# Fitting an antibody Fv to a Novosphingobium NTF2 family protein

The surface this antibody covers consists of a short helical stretch, the loops flanking it and several neighbouring strands. It belongs to a nuclear transport factor 2 family protein from an unclassified Novosphingobium. All structures and binding outcomes here are computational estimates, and none has been measured.

Target sequence: MIGAKRDSVCGRRYSGGNTKGERLMPVTTEDYVAIADHLARYCWHVDEGNEEGWIALWAEDAVFAGVTPEPVQGREALRQIVRMGQASGPGKTRHVAANLMCDYQGGRDRVHASYYNYVTNWADGAKMTVMAMSKAQLVRSGEGWLIQRQDSAMLVA

Starting Fv: VH: QVQLVQSGAEVVKPGASVKVSCKASGYKFLMYPIHWVRQAPGQGLEWIGSIFFGFLPTNYAQKFQGRATLTVDTSISTAYMELSRLRSDDTAVYYCTRADIFADRTIDVWGKGTTVTVSS VL: DIVMTQTPLSLSVTPGQPASISCKSSQSLLDSDGDDYLSWYLQKPGQSPQSLIYKVSNRASGVPDRFSGSGSGTDFTLKISRVEAEDVGVYYCGQLDGLRLTFGSGTKVEIK

The two are predicted to dock like this:
């Protein structure tokens, strides 16, 4: 861990609040890496059809919204996201979560994450099919994290 | 008001191709798959295939694999079904439909149908 | 592909009497969420098909309560408690397995 030693003192303890008056703090390096890994597992599980691995990344009462007609609520309903991807060709879709920003939301047990979801399809040549801007609320669960809610908005022409 | 408006009747010769359009309105086109279903005179409903824009390759019934091509133009919320190498037994009414694959897993909107007649 | 078998192929009913249509699937339609996913559609003479029942027993919008669906696993039934003249047409069961769809052969309902 290079460089972070001295430059990290610039206002790191306090950065201001969000529109609700809560303090927003960039997460620690350790929590950032854990959440980045969590989102990487999200992408691998959804792309490989691993329903159990994918739903385990979410809180029991989690919500997936913004790219479905209605919000998808609860772990069991979230299986449909994986099944949709597999119906047209297992292994032909790749999700990438990129440009991750994470801030603590009112303490160290809740994180607001922002990232792009970049999706390609390889069934008939290489095609980018979706670019979405995603915002997630994550909650600490033991030594790990769970996604409580993800809201996504697709970029459209 | 959710609507699927299909193109008009077609009369075509054996061996030719036909392309039927289906314009969607009243909902977010990208969020629902379109299924194509046909019905020959006096016969039942027969699934041709489905397309779900933005995510996945198309799906076809085995009978239509290699002859049917499903596409969309998202700028005008329109789906297309093209059927090639037409035979007399392809004479049918062709329906576009909208499916809800998350909550209800059913066809919830039907187009009015497009009659395709294959005649020498 | 899941094969859907309907019986009877046709049904002639005295007005005001009940009707019952059977649909059997070649494999279970029970999902891991505990629900069965089976739909019924009605095609009235000269019209496109319309949604009637989804998820075995849920009536689509505007469908009268004389229509009811039941069943589980591989065996499903549509009942009309009192057949009316407007109920004439061909009834189809269908299932949507992700992005693939299959239908039964249809049951024609007529008034005696």
């Amino acid at each position: 861990m290079i460089g972070a030693k001295r430059d990290s003192v610039c206002g790191r303890r306090y950065s201001g609040g969000n529109t609700k008056g809560e303090r927003l703090m960039p997460v620690t390096t350790e929590d950032y890496v854990a959440i980045a890994d969590h989102l990487a597992r999200y992408c691998w599980h959804v792309d490989e059809g691993n329903e159990e691995g994918w739903i385990a990344l979410w809180a029991e009462d989690a919500v997936f919204a913004g790219v479905t007609p209605e919000p998808v609520q609860g772990r069991e309903a979230l299986r449909q996201i994986v099944r949709m991807g597999q119906a047209s060709g297992p292994g032909k879709t790749r999700h990438v979560a990129a440009n991750l920003m994470c801030d603590y939301q009112g303490g160290r047990d809740r994180v607001h994450a922002s990232y792009y979801n970049y999706v390609t399809n390889w069934a008939d040549g290489a095609k980018m099919t979706v670019m979405a801007m995603s915002k997630a609320q994550l909650v600490r669960s033991g030594e790990g994290w769970l996604i409580q809610r993800q809201d996504s908005a697709m970029l459209v022409a | 008001q959710v609507q699927l408006v299909q193109s008009g009747a077609e009369v075509v010769k054996p061996g030719a191709s036909v392309k039927v359009s289906c314009k969607a309105s009243g909902y977010k086109f990208l969020m629902y798959p379109i299924h194509w279903v046909r019905q020959a005179p006096g016969q039942g409903l027969e699934w041709i295939g489905s397309i779900f824009f933005g995510f996945l390759p198309t799906n076809y019934a085995q009978k239509f694999q290699g002859r049917a091509t499903l596409t969309v133009d998202t700028s005008i919320s329109t789906a297309y079904m093209e059927l090639s190498r037409l035979r007399s037994d392809d004479t049918a009414v062709y329906y576009c439909t909208r499916a809800d694959i998350f909550a209800d897993r059913t066809i919830d909107v039907w187009g009015k149908g497009t009659t395709v007649t294959v005649s020498s | 592909d899941i094969v859907m078998t309907q019986t009877p192929l046709s049904l002639s009913v005295t007005p005001g009497q009940p009707a019952s249509i059977s649909c059997k699937s070649s494999q279970s339609l029970l999902d891991s969420d505990g629900d069965d996913y089976l739909s019924w559609y009605l095609q009235k003479p000269g019209q496109s098909p319309q949604s009637l029942i989804y998820k075995v027993s849920n009536r689509a919008s505007g469908v009268p309560d004389r229509f009811s669906g039941s069943g589980s696993g591989t065996d499903f039934t549509l009942k009309i408690s009192r057949v009316e003249a407007e109920d004439v047409g061909v009834y189809y069961c269908g299932q949507l397995d992700g992005l693939r769809l299959t239908f039964g052969s249809g049951t024609k309902v007529e008034i005696k």

Numbering runs sequentially along each chain, not by an antibody scheme. Binder residues are marked heavy or light, and all others belong to the target. Each candidate is made from and compared with the parent, the best design so far.

## Around the heavy and light CDR1 loops

Q: Heavy L30 rests against M154 and V156. What does heavy L30V do?

A: The candidate ranks about the same, and the parent stays. Valine reaches the same residues, suggesting that a shorter hydrophobic side chain suffices.

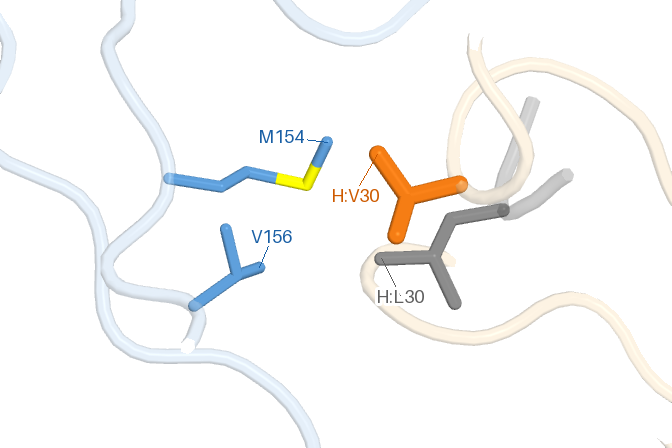
Heavy L30V beside M154 and V156, with the old side chain gray, the new one orange and target residues blue. The close-ups each come from a single predicted structure, whose polar contacts are dashed; a bond that most other predictions lack is treated as absent in the text.

Q: Light S32 hydrogen-bonds to E76 and R83. How does light S32E fare?

A: Computed binding drops sharply, and no reliable pose emerges. Glutamate may be too long here, and its charge could repel E76.

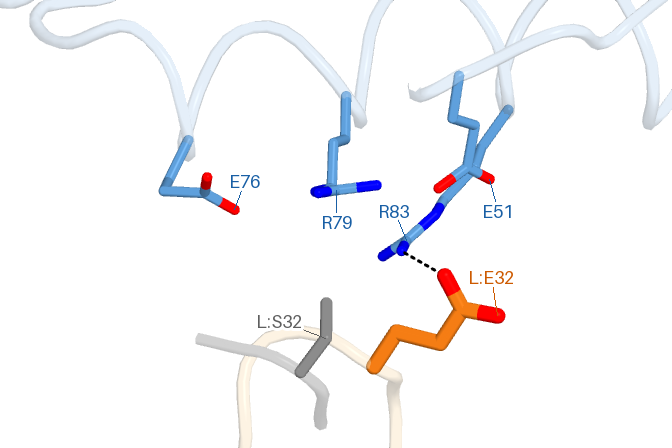
Light S32E with target E51, E76, R79 and R83.

Q: Heavy Y32 lies on P69, light S32 bonds to E76 and R83, and light L99 grazes M84, A87 and S88. What follows from heavy Y32K + light S32T + light L99W?

A: This is a poorer predicted binder, with an uncertain placement. Losing the ring against P69 or adding bulk to the light chain could be responsible, but the edits cannot be separated.

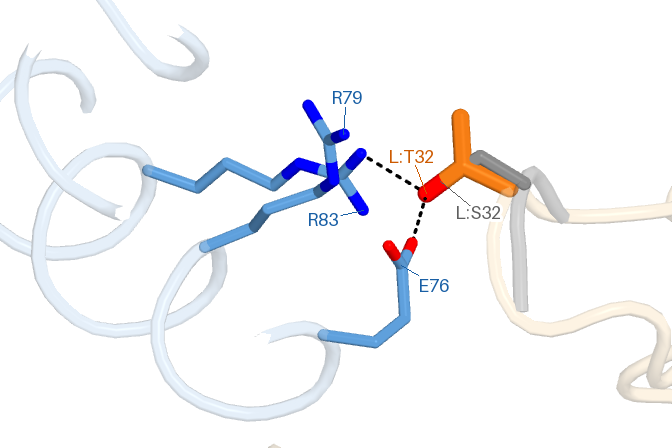
Light S32T near E76, R79 and R83.

Q: Light D33 only brushes E76. What if light D33R reverses its charge?

A: It ranks far lower, and the model cannot settle on a pose. Although arginine might seem to suit E76, the target's R79 and R83 lie in the same patch and may repel it.

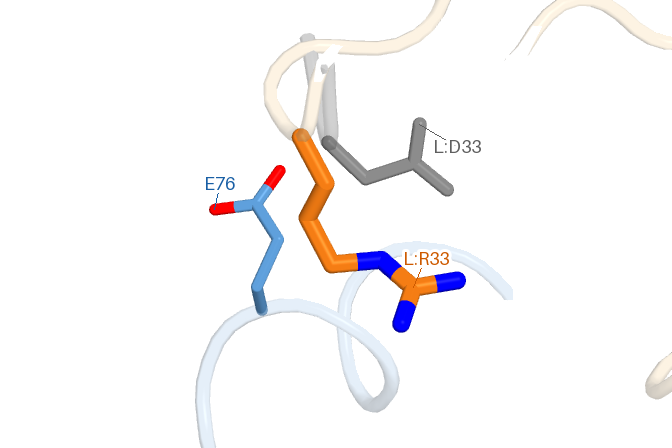
Light D33R beside E76.

Q: What about light D33S, a small neutral replacement for that same aspartate at the edge of E76?

A: Computed binding goes down. Serine makes no lasting contact, and heavy I101 loses its backbone hydrogen bond to Q80. Both results at this position suggest that aspartate contributes through charge or loop shape, so the parent keeps it.

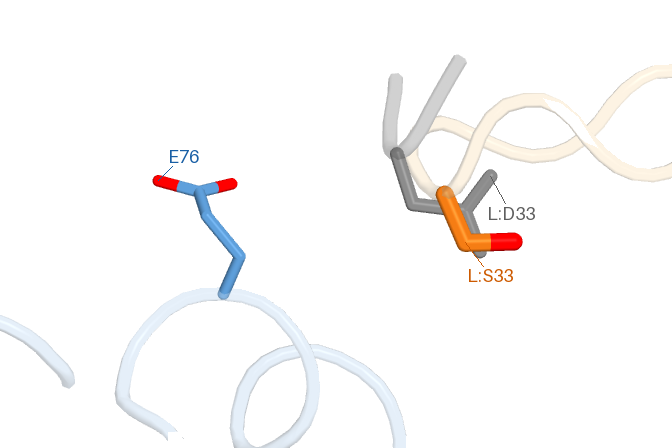
Light D33S beside E76.

## Along the target helix

Q: Heavy F102 nestles against T68, Q80, I81 and M84. Heavy R105 hydrogen-bonds to Q80 but sits near the like-charged R83, while light S32 bonds to E76 and R83. What comes of heavy F102Q + heavy R105G + light S32Q?

A: The candidate ranks far worse and has no dependable pose. Removing a well-packed aromatic ring is a plausible cause, though either of the other edits could contribute.

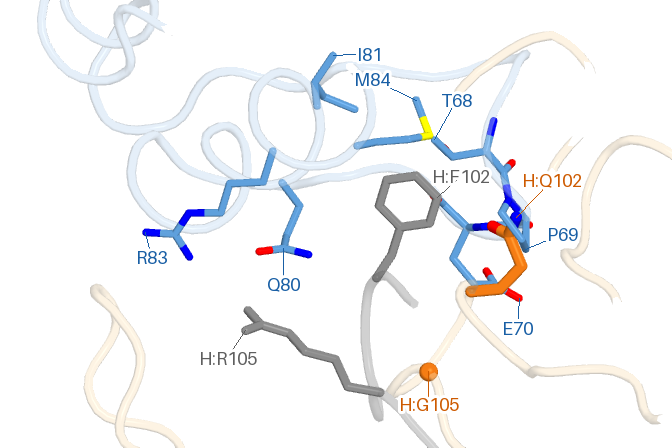
Heavy F102Q and R105G, laid onto the parent's pose, with T68, P69, E70, Q80, I81, R83 and M84.

Q: Heavy I101 touches M84 and makes a backbone hydrogen bond to Q80. How does heavy I101P compare?

A: It ranks higher and becomes the parent. Proline keeps the M84 contact, and heavy M31 gains one with G66, although the Q80 bond and one from heavy N59 to S88 disappear. The ring may stiffen the loop in a useful shape.

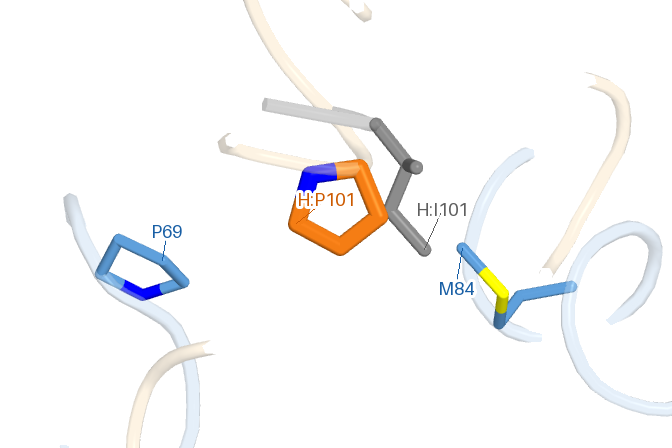
Heavy I101P with P69 and M84.

Q: In this parent, light S32 hydrogen-bonds to R83. What happens with light S32Y?

A: Predicted binding falls steeply, leaving no trustworthy pose. Tyrosine retains a hydroxyl but is much larger, so crowding against the helix is a likely explanation.

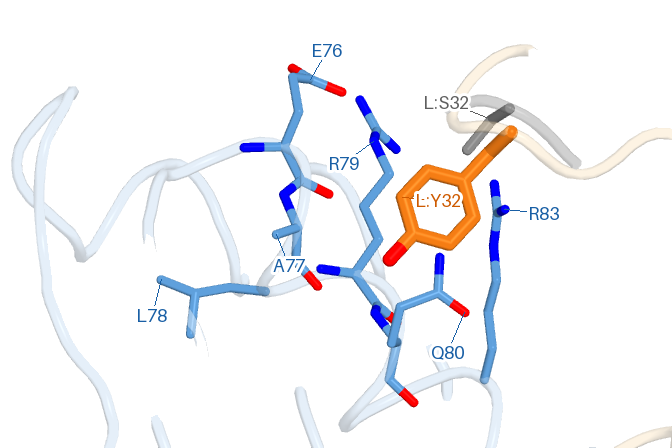
Light S32Y, laid onto the parent's pose, beside the target stretch from E76 to Q80 and R83.

## Heavy CDR2 and its surroundings

Q: Heavy L56 lies against M84 and G85. What is the effect of heavy L56V?

A: The result is a far better predicted binder and the new parent. Valine touches the same residues, so the contacts do not explain the gain. Its compact, branched shape may suit the loop better.

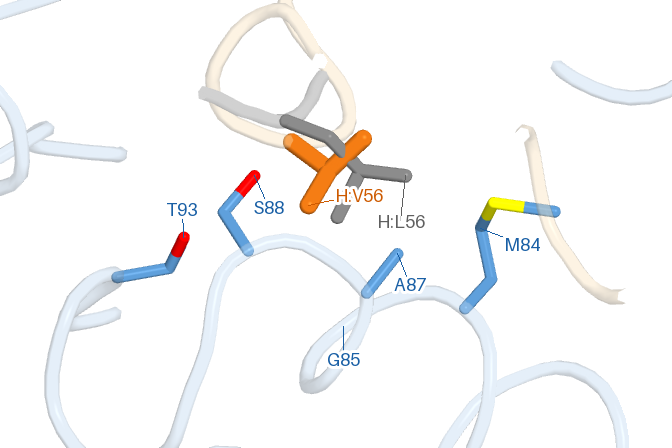
Heavy L56V with M84, G85, A87, S88 and T93.

Q: Heavy G54 skims V119, T129, V130 and M154. Heavy P57 has a backbone hydrogen bond to S88 and contacts S88, K92, N121 and A123, while heavy D100 rests on P69. What does heavy G54A + P57M + D100N do?

A: Computed binding goes up, and this candidate becomes the parent. The pose shifts: heavy A54 meets M154, heavy M57 covers M84 and G85, and heavy N100 adds a hydrogen bond to E70 while staying on P69. Heavy V56 leaves M84 and makes a backbone bond to T93, and heavy I51 and F53 gain M128 and M154, respectively. Broader hydrophobic packing and one less negative charge near E70 may both help, but no single edit can take the credit.

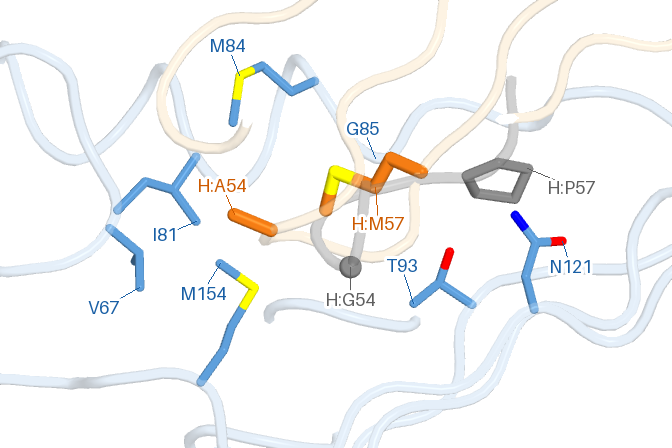
Heavy P57M and G54A with V67, I81, M84, G85, T93, N121 and M154.

Q: Heavy F53 now sits against M128, V130 and M154. Where does heavy F53R rank?

A: It ranks about level with the parent, which stays. Arginine keeps M128 and hydrogen-bonds to the T129 backbone, perhaps offsetting the lost hydrophobic contacts.

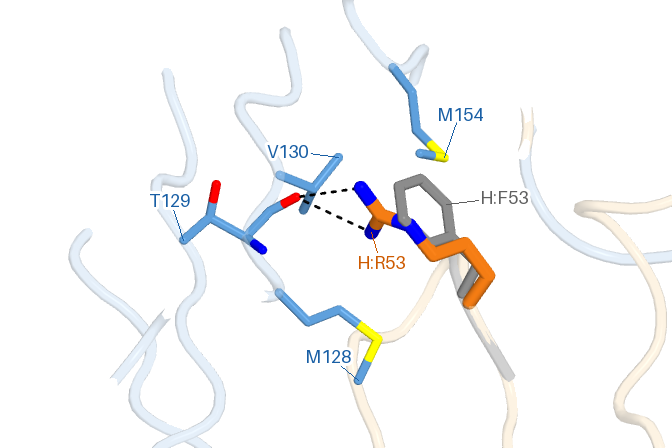
Heavy F53R with M128, T129, V130 and M154.

Q: Light S32 currently hydrogen-bonds to E76, R79 and R83. What does light S32G change?

A: Computed binding hardly moves, so the edit is not kept. Glycine only grazes E76, and a backbone bond to Q80 appears at light G98 as one from heavy P101 is lost. Given the larger replacements tried earlier, small size seems to matter more here than serine's hydrogen bonds.

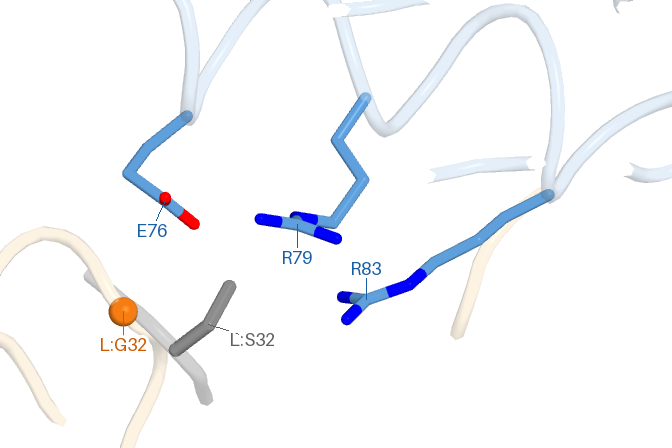
Light S32G with E76, R79 and R83.

Q: Heavy L30 touches M154, and heavy F52 touches M84. Heavy V56 fits against V119, T120, N121, M128 and V130, with backbone bonds to T93 and N121. How does heavy L30M + F52Y + V56N perform?

A: It ranks worse. Heavy M30 adds V156, and heavy Y52 bonds to the V67 backbone. Heavy N56 keeps the N121 bond and gains one to the M128 backbone, but of valine's packing partners it retains only V130. A polar residue may suit this site poorly, though that edit is not isolated.

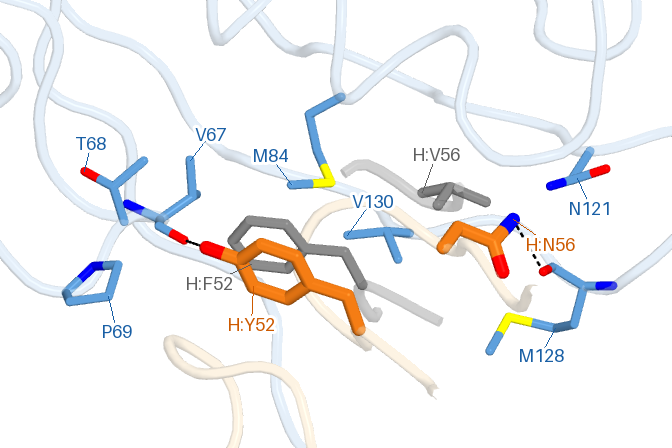
Heavy V56N and F52Y with V67, T68, P69, M84, N121, M128 and V130.

Q: Heavy F53 contacts M128, V130 and M154, heavy F55 sits among F64, V67, T68, I81 and M84, and heavy N59 brushes M84, Q86 and A87. What about heavy F53H + F55S + N59E?

A: This candidate is a poorer predicted binder, and its pose moves. Heavy H53 meets V67 and M154, heavy S55 ends up on M128, and heavy E59 touches A87. Losing the ring at heavy 55 may be the main cost, although three edits act together.

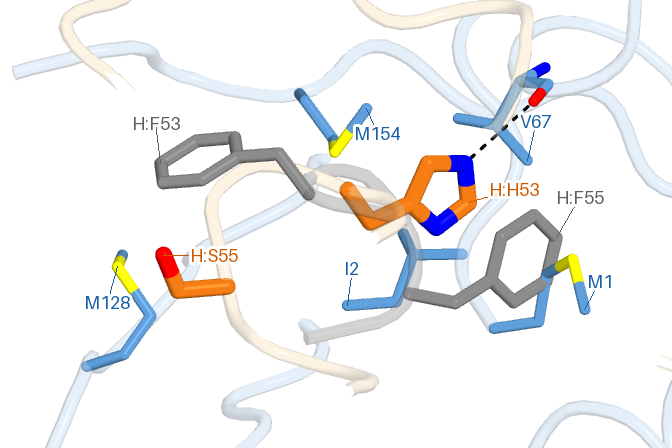
Heavy F55S and F53H, with the parent laid onto the new pose, near M1, I2, V67, M128 and M154.

Q: Taken alone, how does heavy F55K affect that fit among F64, V67, T68, I81 and M84?

A: Computed binding goes down. Lysine leaves the pocket and makes only glancing contact with N121 and T129, while heavy I51, V56 and T58 each lose an interaction. This largely hydrophobic site probably favors a nonpolar ring over a charge.

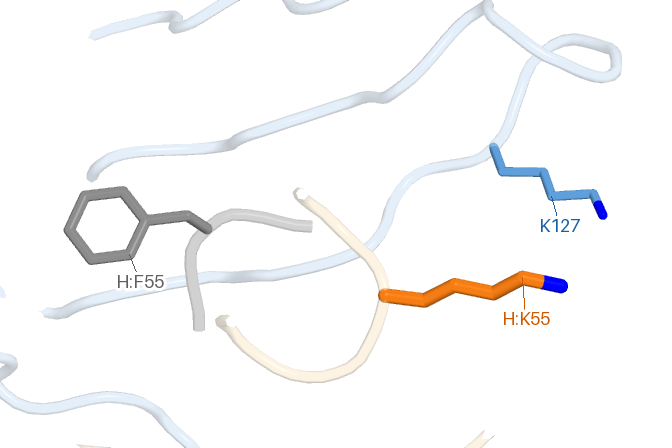
Heavy F55K, with the parent laid onto the new pose, near K127.

Q: Heavy T58 hydrogen-bonds to N121. How does heavy T58N turn out?

A: The ranking is essentially unchanged, and the parent stays. Asparagine rests on M128 instead. Heavy A103 gains a backbone bond to E70 as heavy V56 loses its bond to T93, so the changes may cancel out.

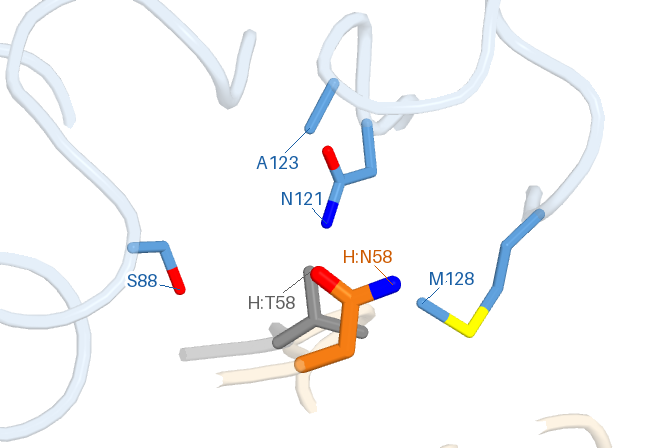
Heavy T58N with S88, N121, A123 and M128.

## What the target surface favors

The best design carries heavy G54A + L56V + P57M + D100N + I101P, with the light chain unchanged. It ranks far above the start, and its predicted interface is confident.

Final Fv: VH: QVQLVQSGAEVVKPGASVKVSCKASGYKFLMYPIHWVRQAPGQGLEWIGSIFFAFVMTNYAQKFQGRATLTVDTSISTAYMELSRLRSDDTAVYYCTRANPFADRTIDVWGKGTTVTVSS VL: DIVMTQTPLSLSVTPGQPASISCKSSQSLLDSDGDDYLSWYLQKPGQSPQSLIYKVSNRASGVPDRFSGSGSGTDFTLKISRVEAEDVGVYYCGQLDGLRLTFGSGTKVEIK

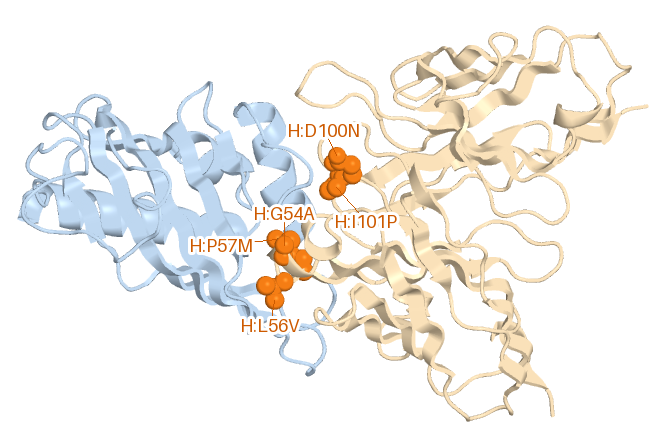
The final complex, with the target pale blue, the binder pale orange and side chains that differ from the start as orange spheres.

The predictions favor hydrophobic cover around M84, provided by heavy F52, F55, M57, P101 and F102. Heavy 55 appears to need a nonpolar side chain such as phenylalanine for the pocket by F64, V67 and I81. The ring at heavy 102 also looks worth keeping, though it was only replaced alongside other edits.

Valine is preferred to leucine at heavy 56, which finally sits against the strands around V119 and V130, and proline is preferred to isoleucine at heavy 101. Heavy A54, M57 and N100 are supported as a set. Heavy 30, 53 and 58 each tolerate the single replacement tried there.

At the charged patch of E76, R79 and R83, the predictions favor serine or glycine at light 32 and aspartate at light 33. They argue against large side chains at light 32, arginine or serine at light 33, and trading the hydrophobic packing of heavy 55, and probably heavy 56, for polar groups.